Engineer: The surface to be covered is a patch of loops, edged by helix and strand, on small ribosomal subunit protein uS8 from Methanococcus maripaludis.

The target sequence is: MSLMDPLANALNHVSNCESVGKNVAYLKPASKLIGRVLNVMQDQGYIGNFEYIEDGKAGVYKVDLIGQINKCGAVKPRYAVKNHDFEKFEKRYLPAKGFGLLIVSTPKGLMTHDEARNAGVGGRLISYIY

The starting design, a 66-residue minibinder, is: MSEEKREKRARIEARREERKRRREEFLAALWEDRGKENPEFYLKIYEAVVERYRAHERSDEEELQQ

Modelled complex:
């Protein structure tokens, strides 16, 4: 685990907390990227509410865990993927068709791979959740 | 039992039911998509899912007794 990759560290911590049945994960340091990833995860039903807590530094996210995550992590490297090429990465990172999601950074913002496909845009793979 | 404790219990029970539903749905899809062809792969994932489920059940049970 790299000290230079806060998103990877945050998602690994979420995954570990879920695996031991914790109801809350504290993610530190906070960042705009991590916050946007958490928002996608919340919208898709993988986590409950989360809130930003000021700590005099970069901040902390308090994340409600609901036991919906089997595994999550960062995709490294952040592969550039065309809108018609998502299927091979789904097979690589996700356990079953129709389950889990890839988060993609696109010119229109962060979204799921299904949303990117429907919008006809490609982007860079950021993370996976299932 | 106070109203606050009643609401806490209801919240915990709701998330336990949703967790059970999502677990069953996930395992069924995994079996249909990949598990039939590779039962050893299915069993590895199944065991991890069950372990996580039990861990969350223990945490919820402890919270209910507070």
């Amino acid at each position: 685990m790299s000290l230079m990759d806060p998103l990877a560290n945050a998602l690994n911590h979420v995954s570990n907390c879920e695996s031991v049945g914790k109801n809350v994960a504290y993610l530190k340091p906070a960042s705009k990227l991590i916050g946007r990833v958490l928002n996608v995860m919340q919208d898709q039903g993988y986590i409950g509410n989360f809130e930003y807590i000021e700590d005099g530094k970069a901040g902390v996210y308090k994340v409600d865990l609901i036991g919906q995550i089997n595994k999550c992590g960062a995709v490294k490297p952040r592969y550039a993927v065309k809108n018609h090429d998502f299927e091979k990465f789904e097979k690589r990172y996700l356990p079953a068709k129709g389950f889990g999601l890839l988060i993609v950074s696109t010119p229109k913002g962060l979204m799921t791979h299904d949303e990117a496909r429907n919008a006809g845009v490609g982007g860079r793979l950021i993370s996976y959740i299932y | 039992m106070s109203e606050e404790k009643r609401e806490k219990r209801a919240r915990i029970e709701a998330r336990r039911e949703e967790r059970k539903r999502r677990r069953e749905e996930f395992l069924a899809a995994l079996w249909e998509d990949r598990g039939k062809e590779n039962p050893e792969f299915y069993l590895k994932i199944y065991e991890a899912v069950v372990e996580r489920y039990r861990a969350h059940e223990r945490s919820d049970e402890e919270e209910l007794q507070q």

Analyst: Every structure and outcome here comes from computation, and none has been confirmed by experiment. The starting design has no reliable predicted placement on the target. Each candidate is compared with the working design, meaning the best so far.

Engineer: Would E18T, E25M and R34M, all in the binder's first helix, strengthen its grip on the target?

Analyst: No, the predicted grip is probably weaker. Neither version settles into a dependable pose, so contacts can't explain why. We keep the starting design.

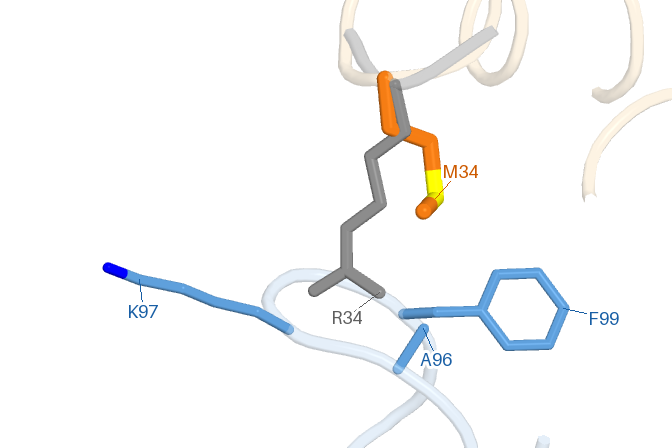
Binder mutation R34M, with the old binder laid onto the new pose: the old side chain is gray, the new one orange, and target residues A96, K97 and F99 blue. In every panel, a dashed line is a polar contact in that particular model; the discussion ignores those that don't recur across predictions.

Engineer: Evaluate Y53H, in the second helix, where the tyrosine has no assignable contacts: better binder, worse binder, or equivalent?

Analyst: A better binder, by prediction, and it becomes the working design. The binder now has a defined pose, yet its H53 makes no consistent contact with the target. The benefit may be indirect, perhaps through how the helices sit together.

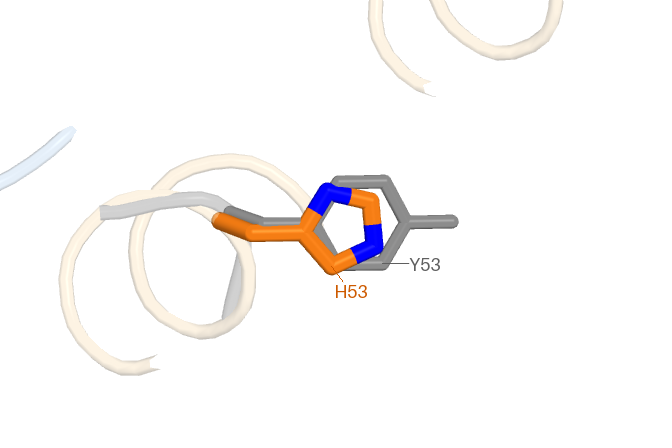
Binder mutation Y53H, with no target residue near enough to draw.

Engineer: Next come D33S, N38D and E63L. Binder D33, in the first helix, lies against target A96 and K97 and hydrogen-bonds to the K97 backbone. N38, in the binder's loop, has no stable partner, and its second-helix E63 hydrogen-bonds to target N23. Tell me whether binding gets better or worse.

Analyst: Better, as modelled, and all three carry forward. Binder S33 keeps the bond and packing with target K97 but leaves A96, D38 stays free, and L63 only grazes target N23. Binder F26 and L30 now reach target A96, and binder F41 meets target P95. The smaller serine may let these hydrophobic groups settle onto the loop, though this candidate can't separate the three mutations.

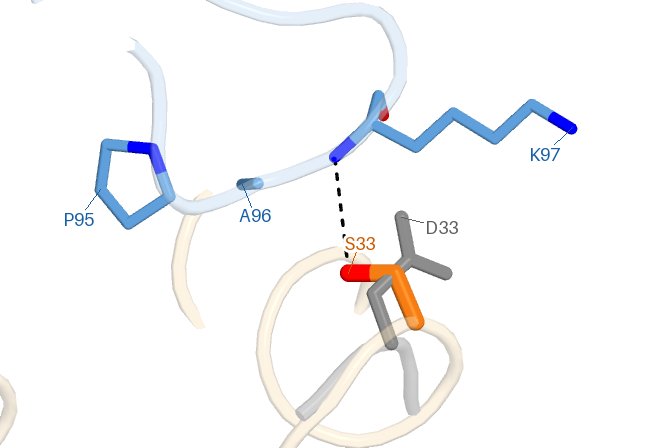
Binder mutation D33S beside target P95, A96 and K97.

Engineer: In the binder's first helix, E17 and K20 have no lasting contacts, while E25 brushes target F99. Following E17A, K20E and E25A, how does binding compare with the working design?

Analyst: It is predicted to be comparable, so they aren't kept. Binder A25 rests on target F99. Binder R15 and S33 gain packing with target I66 and A96 respectively, and binder R22 bonds to the target's Q44 backbone. These extra contacts bring no evident net benefit.

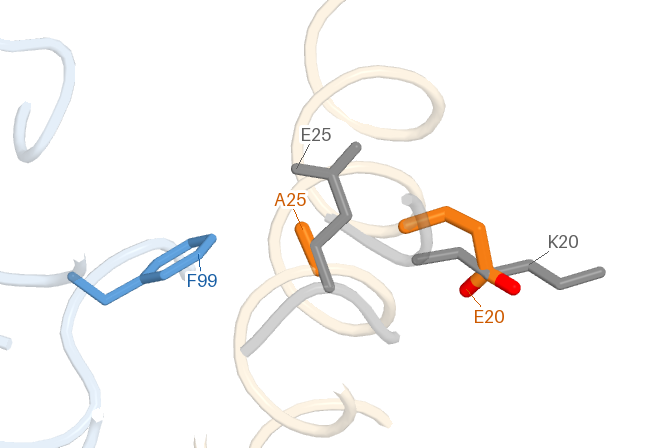
Binder mutations E25A and K20E, with target F99.

Engineer: Now F41W, H56N and D60H, in the second helix. Binder F41 sits on target P95, and binder D60 skims target N23. Binder H56 hydrogen-bonds to target E18, including its backbone, and lies against G21 and G67. Is affinity left intact?

Analyst: No, predicted affinity drops sharply, and the pose becomes uncertain. Tryptophan may be too large beside the proline, or asparagine too short to replace histidine's bonds, but no single mutation can be blamed.

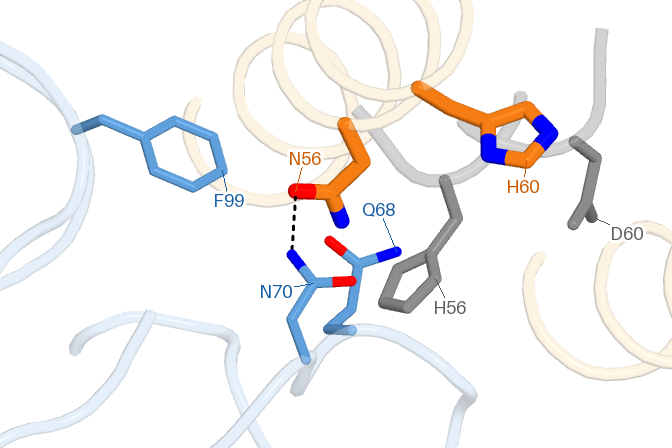
Binder mutations H56N and D60H, with the old binder overlaid on the new pose and target Q68, N70 and F99 drawn.

Engineer: Binder S59, in the second helix, hydrogen-bonds to the backbone of target G21. I'm worried S59T might wreck binding. Should I be?

Analyst: No, it seems to leave predicted binding alone, and the working design stands. Threonine retains a hydroxyl and the bond, and adds contact with target N23. Binder R15 and R22 again pick up target I66 and Q44. There appears to be room for the extra methyl.

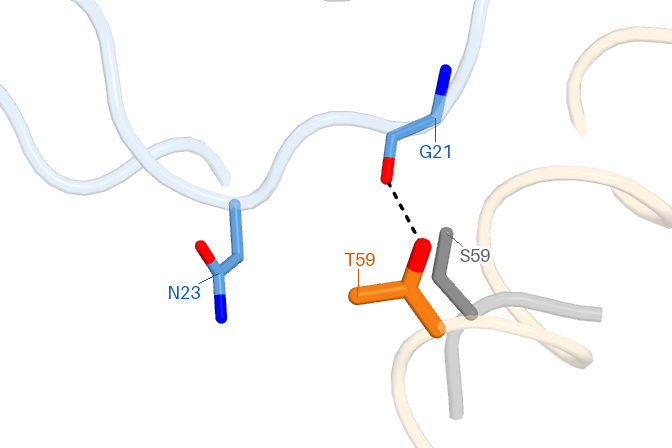
Binder mutation S59T near target G21 and N23.

Engineer: Back to binder E25, which only grazes target F99. Would E25F strengthen the grip?

Analyst: No, the computed grip is far weaker, with no trustworthy pose. Pairing two aromatic rings sounds attractive, but alanine is tolerated here in an earlier candidate, so I suspect the ring is too bulky.

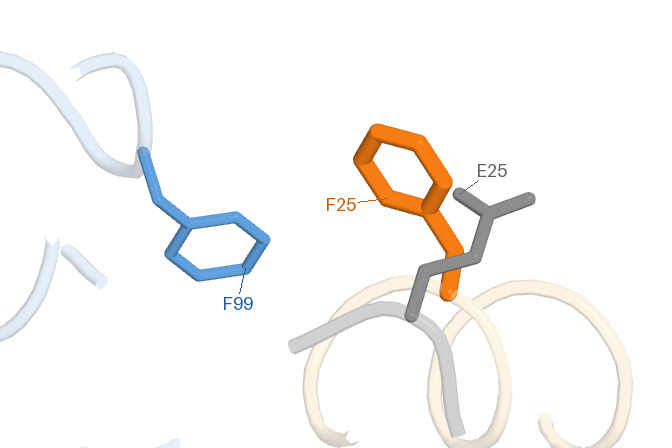
Binder mutation E25F with target F99.

Engineer: Evaluate K20E, K36P and S59T together. Neither first-helix lysine holds on to the target, and the serine bonds to target G21. Better, worse, or equivalent?

Analyst: Better in the prediction, and this is the new working design. Binder E20 and P36 have no regular target partners, while T59 keeps the backbone bond. Binder S33 stops packing against target K97 but still bonds to it. The contacts don't explain the gain. Proline might shape the end of the helix, but its effect isn't isolated.

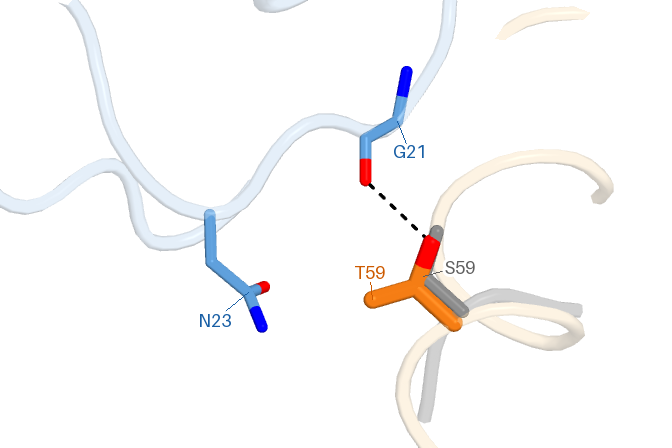
Binder mutation S59T, shown with target G21 and N23.

Engineer: R19M, R34F and R52L replace three binder arginines. R19 touches target G67. R34 hydrogen-bonds to the backbones of target K91 and P95 and leans on that proline. R52, in the second helix, lies against target E18, S19, I69 and N70, bonding to N70 and the G67 and I69 backbones. Tell me whether binding ends up better or worse.

Analyst: Much worse, as predicted, and the binder can't be placed with confidence. Hydrophobic side chains can't supply those hydrogen bonds, which is a plausible cause, though the three effects are entangled.

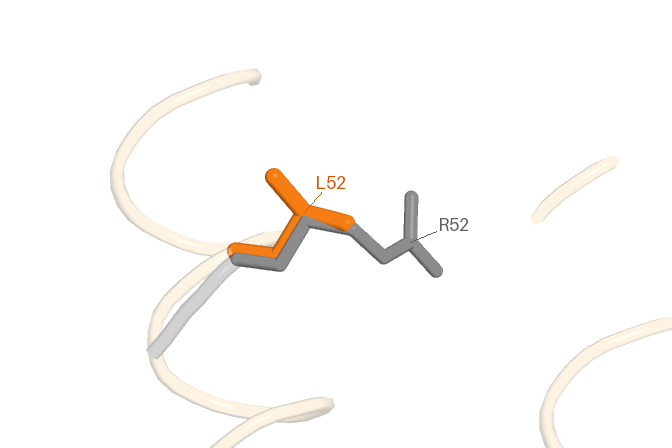
Binder mutation R52L, with the old binder laid onto the new pose and no target residue close enough to draw.

Engineer: Binder E25 now rests on target F99, while binder S33 and T59 bond to the backbones of target K97 and G21. Following E25Q, S33D and T59S, how does the candidate compare?

Analyst: It is expected to bind far worse than the working design. Both backbone bonds survive, but binder Q25 scarcely reaches target F99. Binder D33 takes up contact with target A96, which binder F26 and L30 lose, and F26 shifts to target P95. Binder R34 loses its bond to target K91, while binder R22 gains one to target Q68. Aspartate may be displacing the hydrophobic packing, although two other mutations accompany it.

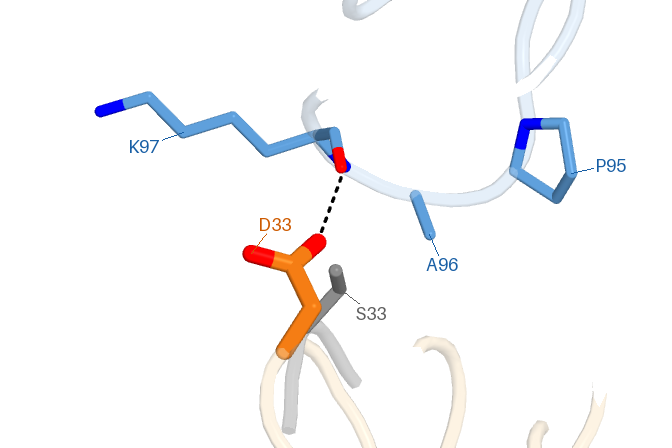
Binder mutation S33D beside target P95, A96 and K97.

Engineer: In the binder's second helix, F41 contacts target P95, while V50 and R54 have no steady partners. Do F41L, V50M and R54E leave affinity intact?

Analyst: Yes, modelled affinity is intact, though they aren't adopted. None of the new side chains engages the target consistently. Binder R52 trades its target G67 bond and I69 contacts for a bond to the N70 backbone, and binder R22 bonds to target Q68. The phenylalanine's contact looks dispensable in this setting.

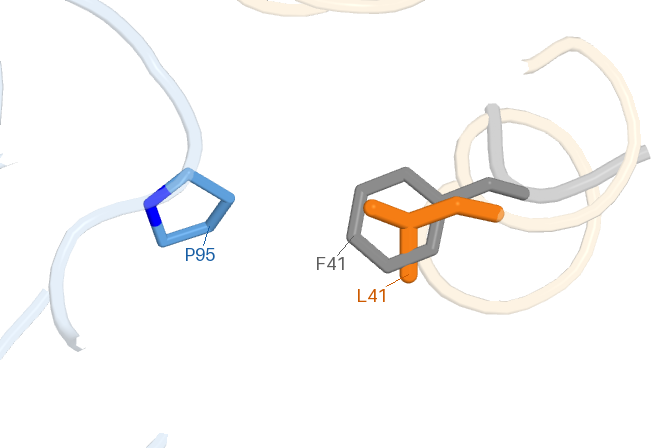
Binder mutation F41L with target P95.

Engineer: Binder S33 has just its bond to the target's K97 backbone. I'm worried S33W might wreck binding. Should I be?

Analyst: Yes, binding is predicted to worsen greatly, and no dependable pose remains. Tryptophan removes the hydroxyl and probably can't fit so close to the target's loop.

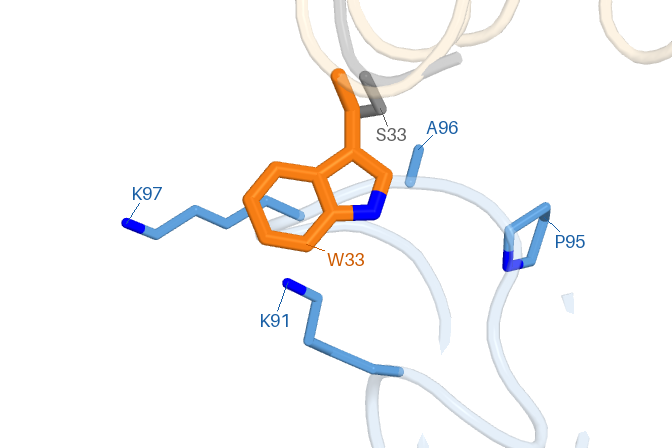
Binder mutation S33W with target K91, P95, A96 and K97.

Engineer: Would K5Q, L30V and S33D strengthen the grip? In the binder's first helix, K5 has no fixed partner, L30 covers target P95 and A96, and S33 bonds to target K97.

Analyst: No, the predicted grip weakens greatly. Binder Q5 stays free, V30 reaches only target P95, and binder D33 keeps the bond while pressing on target A96. Binder F26 moves from target A96 to P95, and binder E25 and A29 lose target F99. New bonds from binder R15 and R22 to target N23 and Q68 don't compensate. Either the shorter valine or the aspartate could be disturbing the packing.

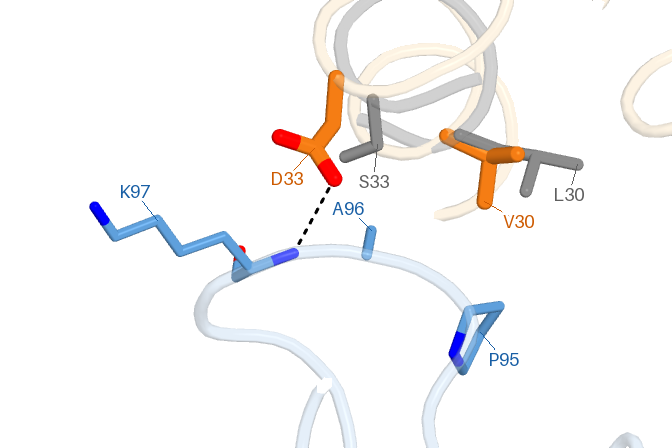
Binder mutations S33D and L30V near target P95, A96 and K97.

Engineer: Evaluate S33D alone, replacing that same serine bonded to target K97: better, worse, or equivalent?

Analyst: A far worse binder, by prediction. Binder D33 keeps the bond and again meets target A96. Binder F26 loses target A96 and Y130 in exchange for P95, and binder E25 loses target F99, although binder R22 gains bonds to target G45 and Q68. This mutation is enough for a large loss. Taken with tryptophan, it suggests that groups larger than serine disrupt the neighbouring packing. Burying aspartate's charge may add to the cost.

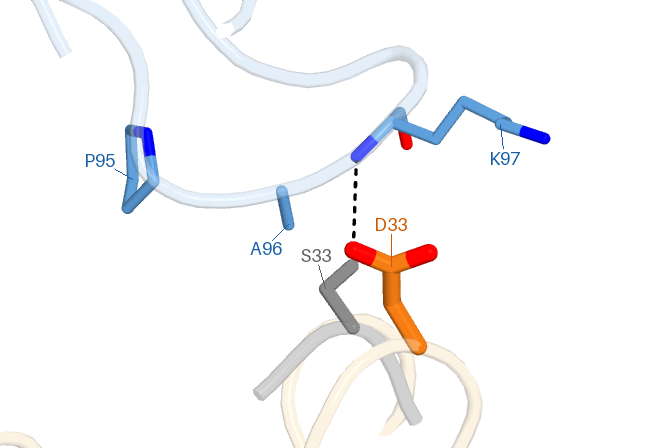
Binder mutation S33D, with target P95, A96 and K97 drawn.

Engineer: E25S shortens the binder glutamate lying against target F99. Tell me whether that leaves binding better or worse.

Analyst: Neither; computed binding looks about equal, so glutamate stays. Binder S25 still touches target F99, binder R22 bonds to target Q68, and binder T59 meets target N23. The position apparently doesn't need a negative charge.

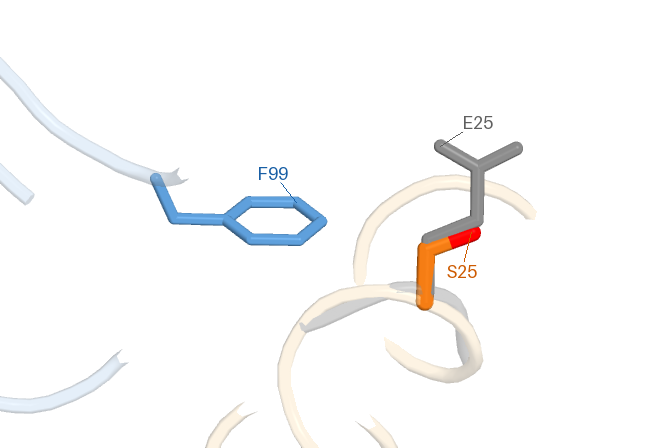
Binder mutation E25S beside target F99.

Engineer: Binder R52 bridges target E18 and S19 to the stretch holding G67, I69 and N70. Following R52L alone, how does binding compare with the working design?

Analyst: It is predicted to be far worse, and the pose is no longer reliable. Leucine lacks arginine's reach and hydrogen-bond donors, which probably anchor the helix to the target's exposed backbone. The arginine stays.

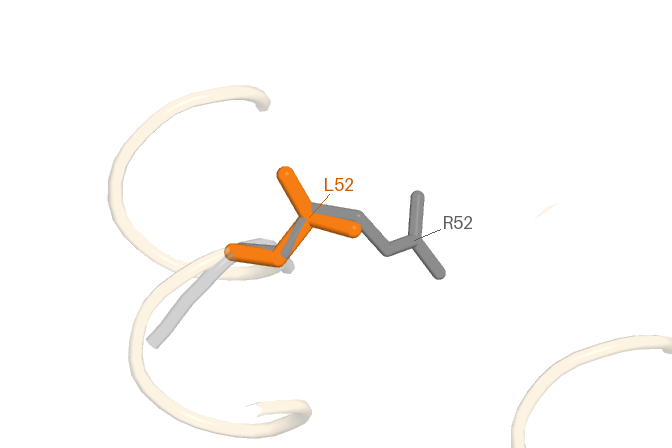
Binder mutation R52L, with the old binder overlaid on the new pose and no target residue within drawing range.

Engineer: Which design comes out best overall?

Analyst: The one carrying K20E, D33S, K36P, N38D, Y53H, S59T and E63L. It is predicted to bind far better than the start, with moderate confidence in its interface.

Its sequence is: MSEEKREKRARIEARREERERRREEFLAALWESRGPEDPEFYLKIYEAVVERHRAHERTDEELLQQ

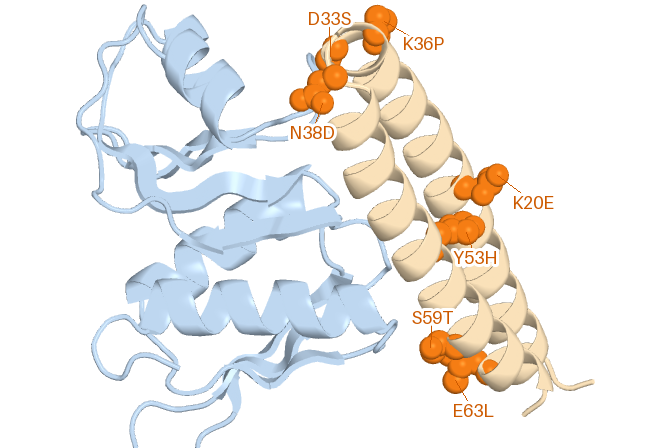
The whole final complex, with the target pale blue, the binder pale orange, and side chains that differ from the start as orange spheres.

Engineer: So what does this target want from a binder?

Analyst: The predictions favor hydrophobic packing around target P95, A96 and F99, supplied by binder F26, A29, L30 and I45, with F26 also reaching target N70 and Y130. Binder F41 joins in but seems replaceable. Beside that patch, they favor a small serine at binder position 33, bonded to the target's K97 backbone.

They also favor side chains that bond to backbone elsewhere, most clearly binder R52 at target G67 and I69. Binder R34 at target K91 and P95, and binder H56 at target E18, fit that pattern, though neither is changed alone. Either serine or threonine at binder position 59 can bond to target G21. Binder H53 is favored over tyrosine despite having no steady target contact.

The substitutions to avoid in the binder are aspartate or tryptophan at 33, phenylalanine at 25, where small residues are tolerated, and leucine at 52. Extra contacts alone don't guarantee better predicted binding, especially when the hydrophobic packing is disturbed.